# Mutating a nanobody against SpoVG

The target is septation protein SpoVG from Acetobacteraceae: MKAPLIERVVVKVIDRDLAFVELRLPGVLLKGMRAHRKSDGSVFLQPPTREGSDGRFWPLYTLQPGIAEAAVRAVRAQWSLADQHGLRGYI

The starting nanobody is: QVQLQESGGGLVQAGGSLRLSCVASGRTFSDDNVVWFRQAPGKERKFVAAIDDGQPYYAESVKGRFTISRDNAKNTVHLQMNSLKPEDTAVYYCHSDRMSTTPDYWGKGTQVTVSS

Predicted complex (target, then binder):
């Protein structure tokens, strides 16, 4: 079966190195995610976190590597599109 | 109707501190991504700090000097600004966003002026 890994990505680019992200997967909408862009252009995703009783922060969910890789590609594509519109493409 | 109101700006000497507040009416802030931006005259609006469900995130130019925090009981987000520099002079805006769920909102801004 060749169902898509990600049905939709929603990205709001805040600055060159920060964006807010939602991911729609089959049957679920994942909210509260951040994307960060390093100076070399690489992007990593950070799910929402909650502080535990030990003072550490724990992710509310994690993505399987294949889904994570696909999400990064989609976010990078949308960030590139925002860059093409300059400041009007950012929030 | 949702409204955001910033307060706490003013004139301060370099090295001083100010605490900005952003109060929301018309909805609770607890589910919002809240971002502070600033804009100096004749310059582009720039990111300062953000708070969501995770660790706060800061622009490099303010790391270690500014602290963003959320007080859900008062429906308020704060920006504590320490060790202020003349370069921090700007109008500071708060912005509230819930992504695809609702429209985003902007405050009217509060002036911060840091003298030498």
């Amino acid at each position: 079966m060749k169902a898509p890994l990600i049905e939709r990505v929603v990205v709001k680019v805040i600055d060159r190195d920060l964006a807010f992200v939602e991911l729609r997967l089959p049957g679920v909408l994942l909210k509260g995610m951040r994307a960060h862009r390093k100076s070399d252009g690489s992007v990593f995703l950070q799910p929402p976190t909650r502080e535990g009783s030990d003072g550490r922060f724990w992710p509310l969910y994690t993505l399987q590597p294949g889904i994570a890789e696909a999400a990064v590609r989609a976010v990078r594509a949308q960030w590139s599109l925002a860059d093409q519109h300059g400041l009007r493409g950012y929030i | 109707q949702v409204q955001l109101q910033e307060s706490g700006g003013g004139l301060v000497q370099a090295g001083g501190s100010l605490r900005l507040s952003c109060v929301a009416s018309g909805r609770t802030f607890s589910d919002d991504n809240v971002v502070w931006f600033r804009q100096a005259p004749g310059k582009e609006r720039k990111f300062v700090a953000a708070i969501d469900d995770g660790q706060p995130y800061y622009a490099e130019s303010v790391k270690g000097r500014f602290t963003i925090s959320r007080d859900n009981a008062k429906n308020t987000v704060h920006l504590q600004m320490n060790s202020l520099k003349p370069e921090d002079t700007a109008v500071y805006y708060c912005h509230s966003d819930r992504m695809s769920t609702t429209p985003d909102y902007w405050g009217k801004g509060t002036q911060v002026t840091v003298s030498s």

The site lies mostly on the target's strands, where hydrophobic I14, L18 and F20 sit among charged K12, E22 and R34. Numbering is sequential along each chain and follows no antibody scheme.

All structures here are modeled, so every effect on binding is a prediction, not a measurement. Each design is compared with its parent, the best design so far.

## Y57->D

Binder Y57, in CDR2, hydrogen-bonds to target D17 and rests against L18 and H36. Is Y57->D favorable for binding?

Prediction: Yes, strongly favorable, and this becomes the parent. D57 still touches target L18 and forms a salt bridge with R34, while neighboring binder residues gain contacts with target R34, T49 and R50. Pairing an acid with the arginine probably anchors the loop.

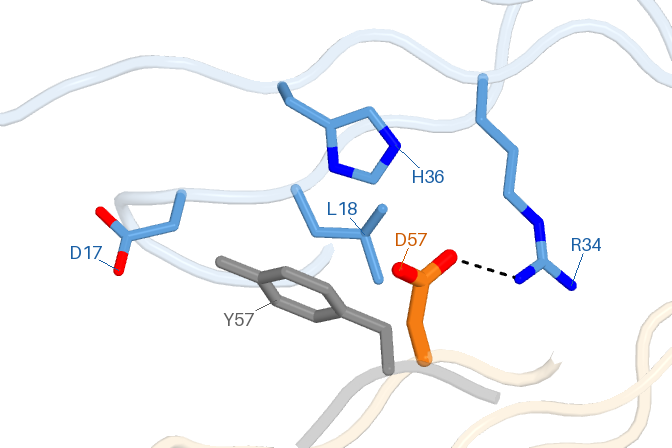
Y57->D with target D17, L18, R34 and H36; the old side chain is gray, the new one orange and the target's residues blue. The close-ups each come from a single predicted structure, whose polar contacts are dashed; the discussion ignores those that don't recur across predictions.

## Q55->G

Binder Q55, in CDR2, touches target F57, and its backbone hydrogen-bonds to target R34 and T49. If built, would Q55->G beat the parent?

Prediction: Probably not; it falls short. Of these contacts, glycine keeps only the R34 bond, and binder D97 loses its salt bridge to target K12. This parent may need glutamine to steady its pose.

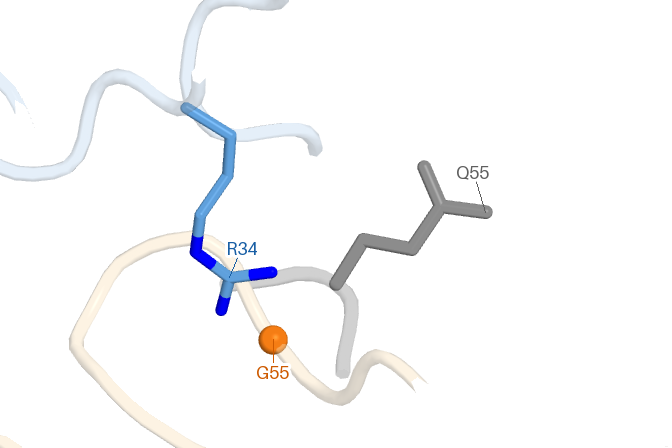
Q55->G near target R34, with the old binder laid onto the new pose.

## V35->A

Binder V35, in CDR1, lies against target F20. What should we expect from V35->A?

Prediction: Probably much weaker binding. No reliable pose emerges, so contacts cannot explain the result, though a smaller side chain might leave a gap.

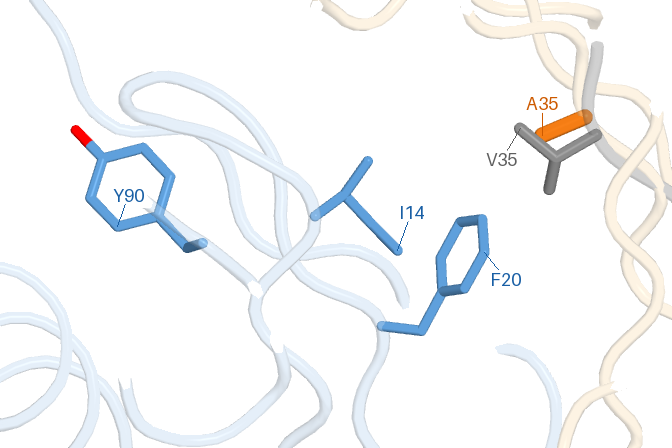
V35->A with target I14, F20 and Y90.

## Q55->E/M99->L/S100->N

Alongside Q55, this design changes CDR3, where M99 lies across target V10, K12, F20, V21 and E22, and binder S100 hydrogen-bonds to that glutamate. Do these mutations improve recognition?

Prediction: No, recognition worsens. E55 keeps glutamine's contacts. L99 and N100 make backbone hydrogen bonds to target Y90, but give up the V10 and K12 contacts and the E22 bond. The CDR3 losses may be responsible, though no mutation is isolated.

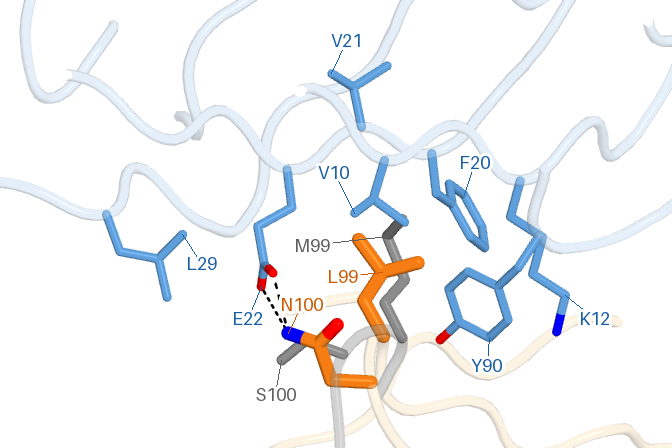
M99->L/S100->N with target V10, K12, F20, E22 and Y90.

## N33->I/I51->Q/D53->Q

Binder N33, in CDR1, touches target F20 and hydrogen-bonds to R34. In CDR2, I51 grazes target R34 and D53 forms a salt bridge with target R50. Is replacing all three favorable?

Prediction: Neutral, so the parent stays. I33 keeps the F20 contact, while Q51 and Q53 find no lasting partner. The lost polar contacts may be dispensable, or offset by new bonds from binder Q55 to target T49.

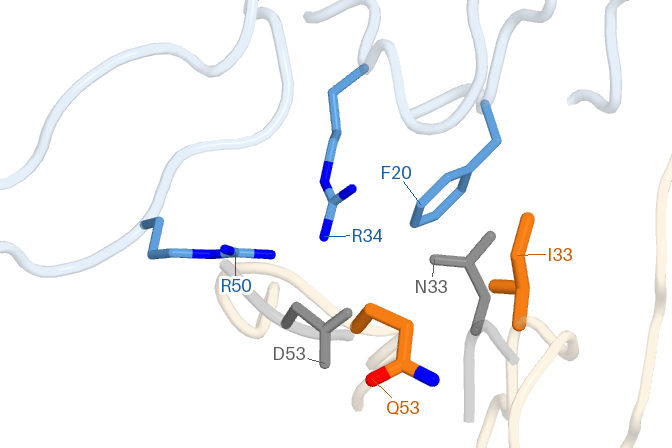
N33->I/D53->Q with target F20, R34 and R50.

## G54->A

Binder G54, in CDR2, brushes target T49, R50 and F57. Would a G54->A variant outdo the parent?

Prediction: Probably not; it falls far short. A54 only grazes target P48 and T49, and other binder residues lose contacts with target R34, T49 and R50. The methyl may disturb this parent's loop, but the previous design tolerates similar losses, so the explanation is incomplete.

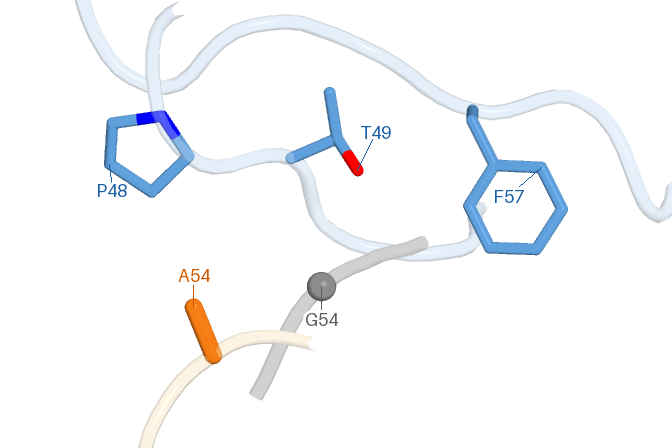
G54->A with target P48, T49 and F57.

## S100->F

Binder S100 hydrogen-bonds to target E22. What is the expected outcome of S100->F?

Prediction: Probably diminished binding. The ring lies against target V10 and E22 but cannot donate a hydrogen bond, apparently a poor trade beside a charged group.

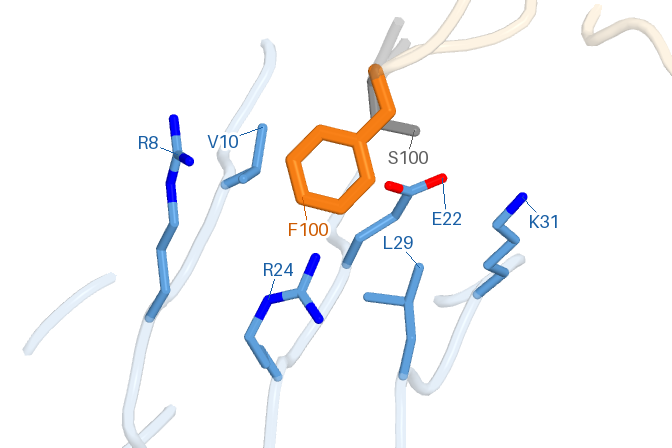
S100->F with target V10, E22, R24 and L29.

## D53->S/G54->S/S100->L

Binder D53 pairs with target R50, G54 skims the same target loop, and S100 bonds to target E22. Does this combination improve recognition?

Prediction: No, recognition worsens greatly. S54 meets target P48 and bonds to the T49 backbone, but S53 disengages and L100 loses the E22 bond. Losses in both binder loops may add up.

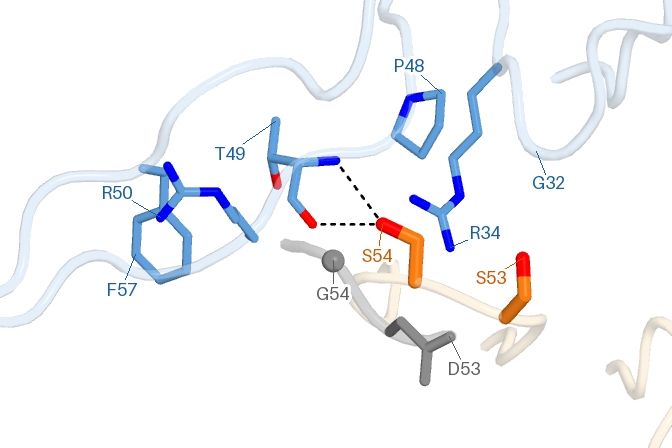
D53->S/G54->S with target R34, P48, T49 and R50.

## N33->V/G54->A/D97->F

Binder N33 contacts target F20 and R34, G54 sits beside target T49, and D97, in CDR3, forms a salt bridge with target K12. Are these mutations favorable together?

Prediction: Yes, favorable, and all three carry forward. F97 nestles against target K12, I14, F20 and I91, V33 keeps the F20 contact, and A54 settles against target P48. Broader hydrophobic contact plausibly outweighs the lost salt bridge, though no mutation can take sole credit. G54->A is predicted to be harmful alone, so context matters.

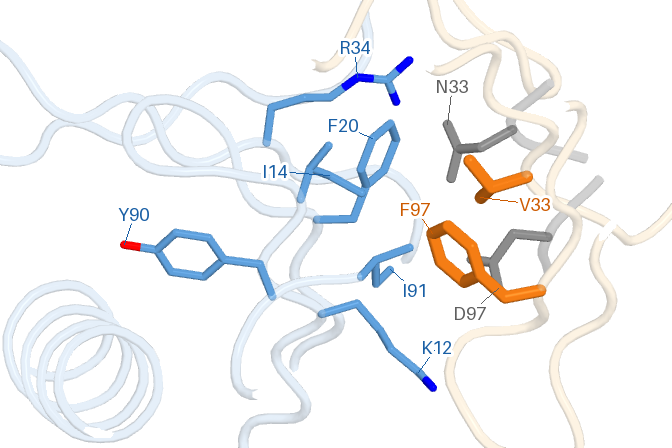
N33->V/D97->F with target K12, I14, F20, R34 and I91.

## D52->R

Binder D52, in CDR2, forms a salt bridge with target R34. If built, would D52->R beat the new parent?

Prediction: Probably not; they come out about even, and the parent stays. R52 gives up the bridge and touches target G32. Perhaps binder D57 is partner enough for R34.

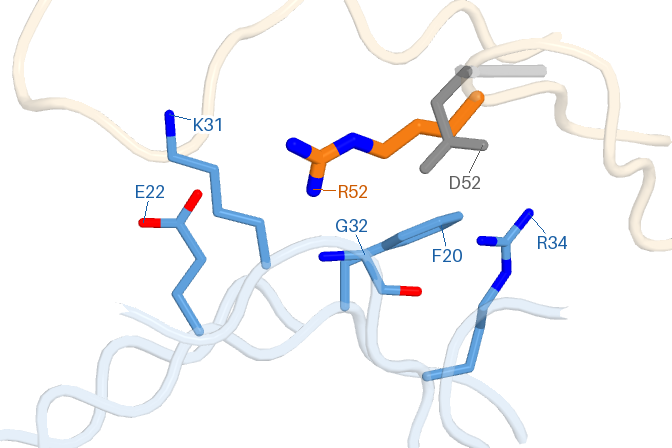
D52->R with target F20, E22, G32 and R34.

## Q55->G on the new parent

Binder Q55 now bonds to target T49 through both side chain and backbone, and to target R34 through its backbone. What should we expect from Q55->G here?

Prediction: Probably unchanged binding, so glutamine stays. G55 again keeps only the R34 bond, while binder A54 gains contact with target G32. This parent's added hydrophobic contacts may cushion the loss.

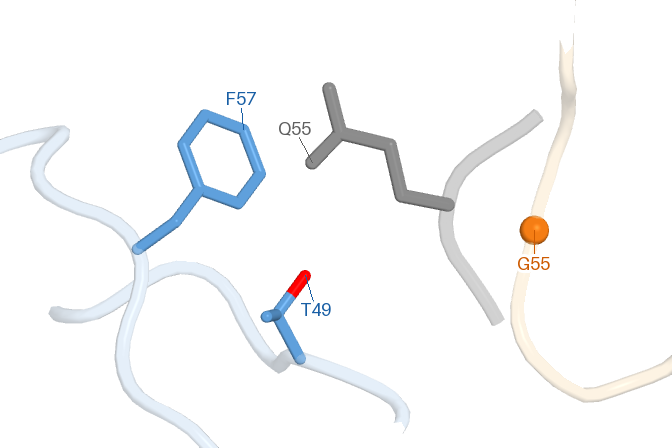
Q55->G with target T49 and F57.

## D52->G/A54->T/D57->G

Binder D52 and D57 both pair with target R34, and A54 touches target P48. Does replacing all three improve recognition?

Prediction: No, recognition worsens sharply. T54 still meets P48, but neither glycine holds R34. Leaving that arginine without an acidic partner is the likeliest cause, though added loop flexibility could contribute.

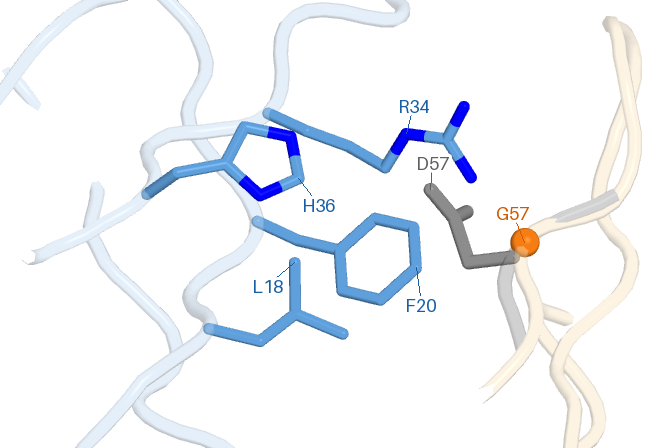
D57->G with target L18, F20, R34 and H36.

## D57->W

Besides its salt bridge to target R34, binder D57 touches target L18. Is D57->W a favorable change?

Prediction: No, strongly unfavorable. Like the original tyrosine, tryptophan rests against target L18 and H36 and forms no salt bridge. Charge appears to matter more here than aromatic surface.

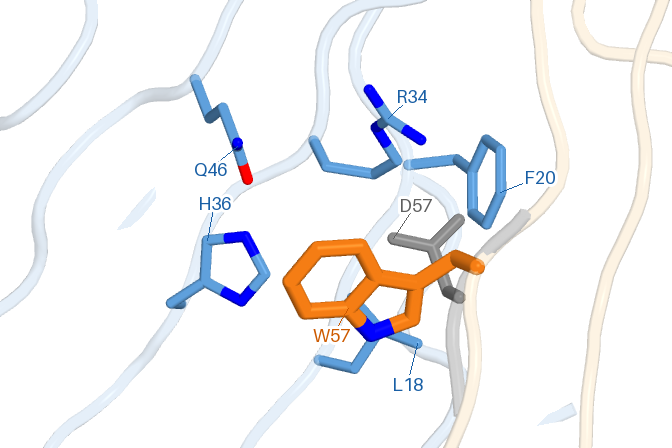
D57->W with target L18, F20, R34 and H36.

## D52->A

This mutation removes the acidic group that binder D52 offers target R34. Would D52->A outperform the parent?

Prediction: Probably not; they are about level, and the parent stays. A52 touches target F20 instead. Together with D52->R, this suggests the bridge is expendable while binder D57 is present.

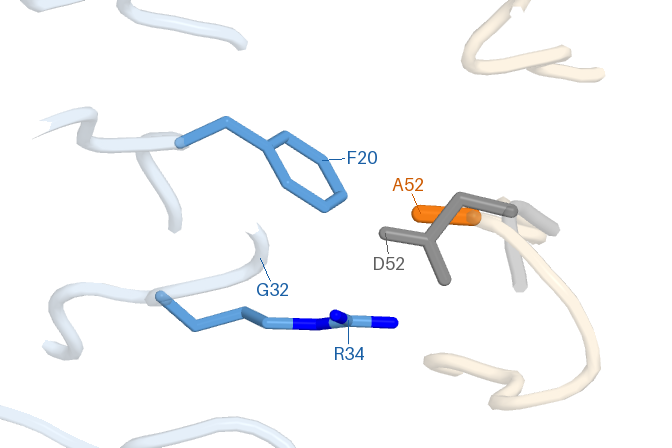
D52->A with target F20, G32 and R34.

## Q55->I

Binder Q55 ties CDR2 to target R34 and T49 through hydrogen bonds. What is the expected outcome of Q55->I?

Prediction: Probably greatly diminished binding. I55 loses those bonds and meets target L60. The pose shifts, breaking framework contacts with target I14, L87 and I91. A beta-branched side chain may disfavor the backbone bond to R34 that glutamine, glutamate and glycine all keep.

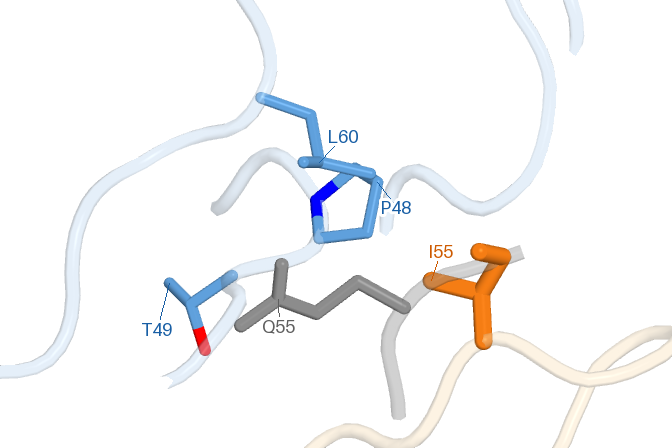
Q55->I with target P48, T49 and L60, the old binder laid onto the new pose.

## V33->F/D53->N/A54->P

Binder V33 touches target F20, D53's backbone bonds to target R50, and A54 rests against target P48. Do these mutations improve recognition?

Prediction: No, recognition is far worse. F33 still meets F20, but N53 disengages and P54 only grazes target T49. Rigid proline may distort CDR2, though its effect cannot be separated from the others.

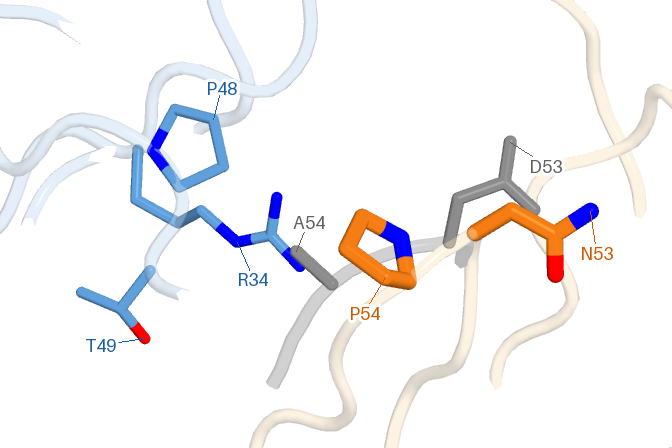
D53->N/A54->P with target R34, P48 and T49.

## The best design: N33->V/G54->A/Y57->D/D97->F

This design has a confidently modeled interface and is predicted to bind far better than the start: QVQLQESGGGLVQAGGSLRLSCVASGRTFSDDVVVWFRQAPGKERKFVAAIDDAQPDYAESVKGRFTISRDNAKNTVHLQMNSLKPEDTAVYYCHSFRMSTTPDYWGKGTQVTVSS

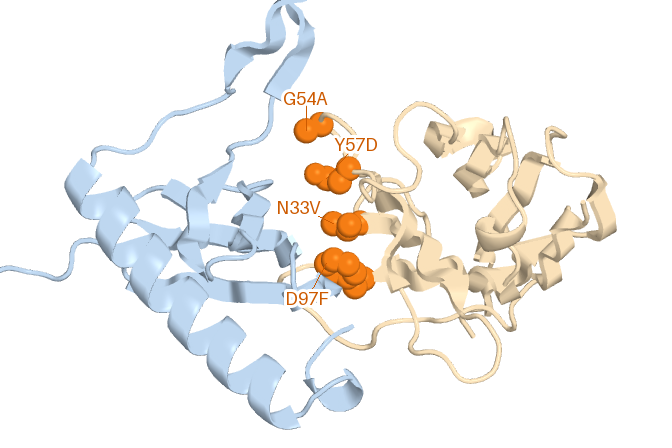
The final complex, with the target pale blue, the binder pale orange and the mutated side chains as orange spheres.

## What SpoVG wants from a binder

The predictions most clearly favor aspartate at binder position 57, paired with target R34, over a large aromatic. With it in place, position 52 is forgiving.

They also favor hydrophobic cover for target I14, F20 and I91. Binder V33 and F97, introduced together with A54, supply it alongside M99 and framework F37, F47 and W106. Polar contacts still appear to count: glutamine suits position 55, beside target R34 and T49, and every design replacing S100 fares worse.

The predictions argue against shrinking binder V35 to alanine, putting isoleucine at 55, or leaving target R34 without an acidic partner. Change binder position 54 cautiously, since even alanine is favored only in combination with other mutations.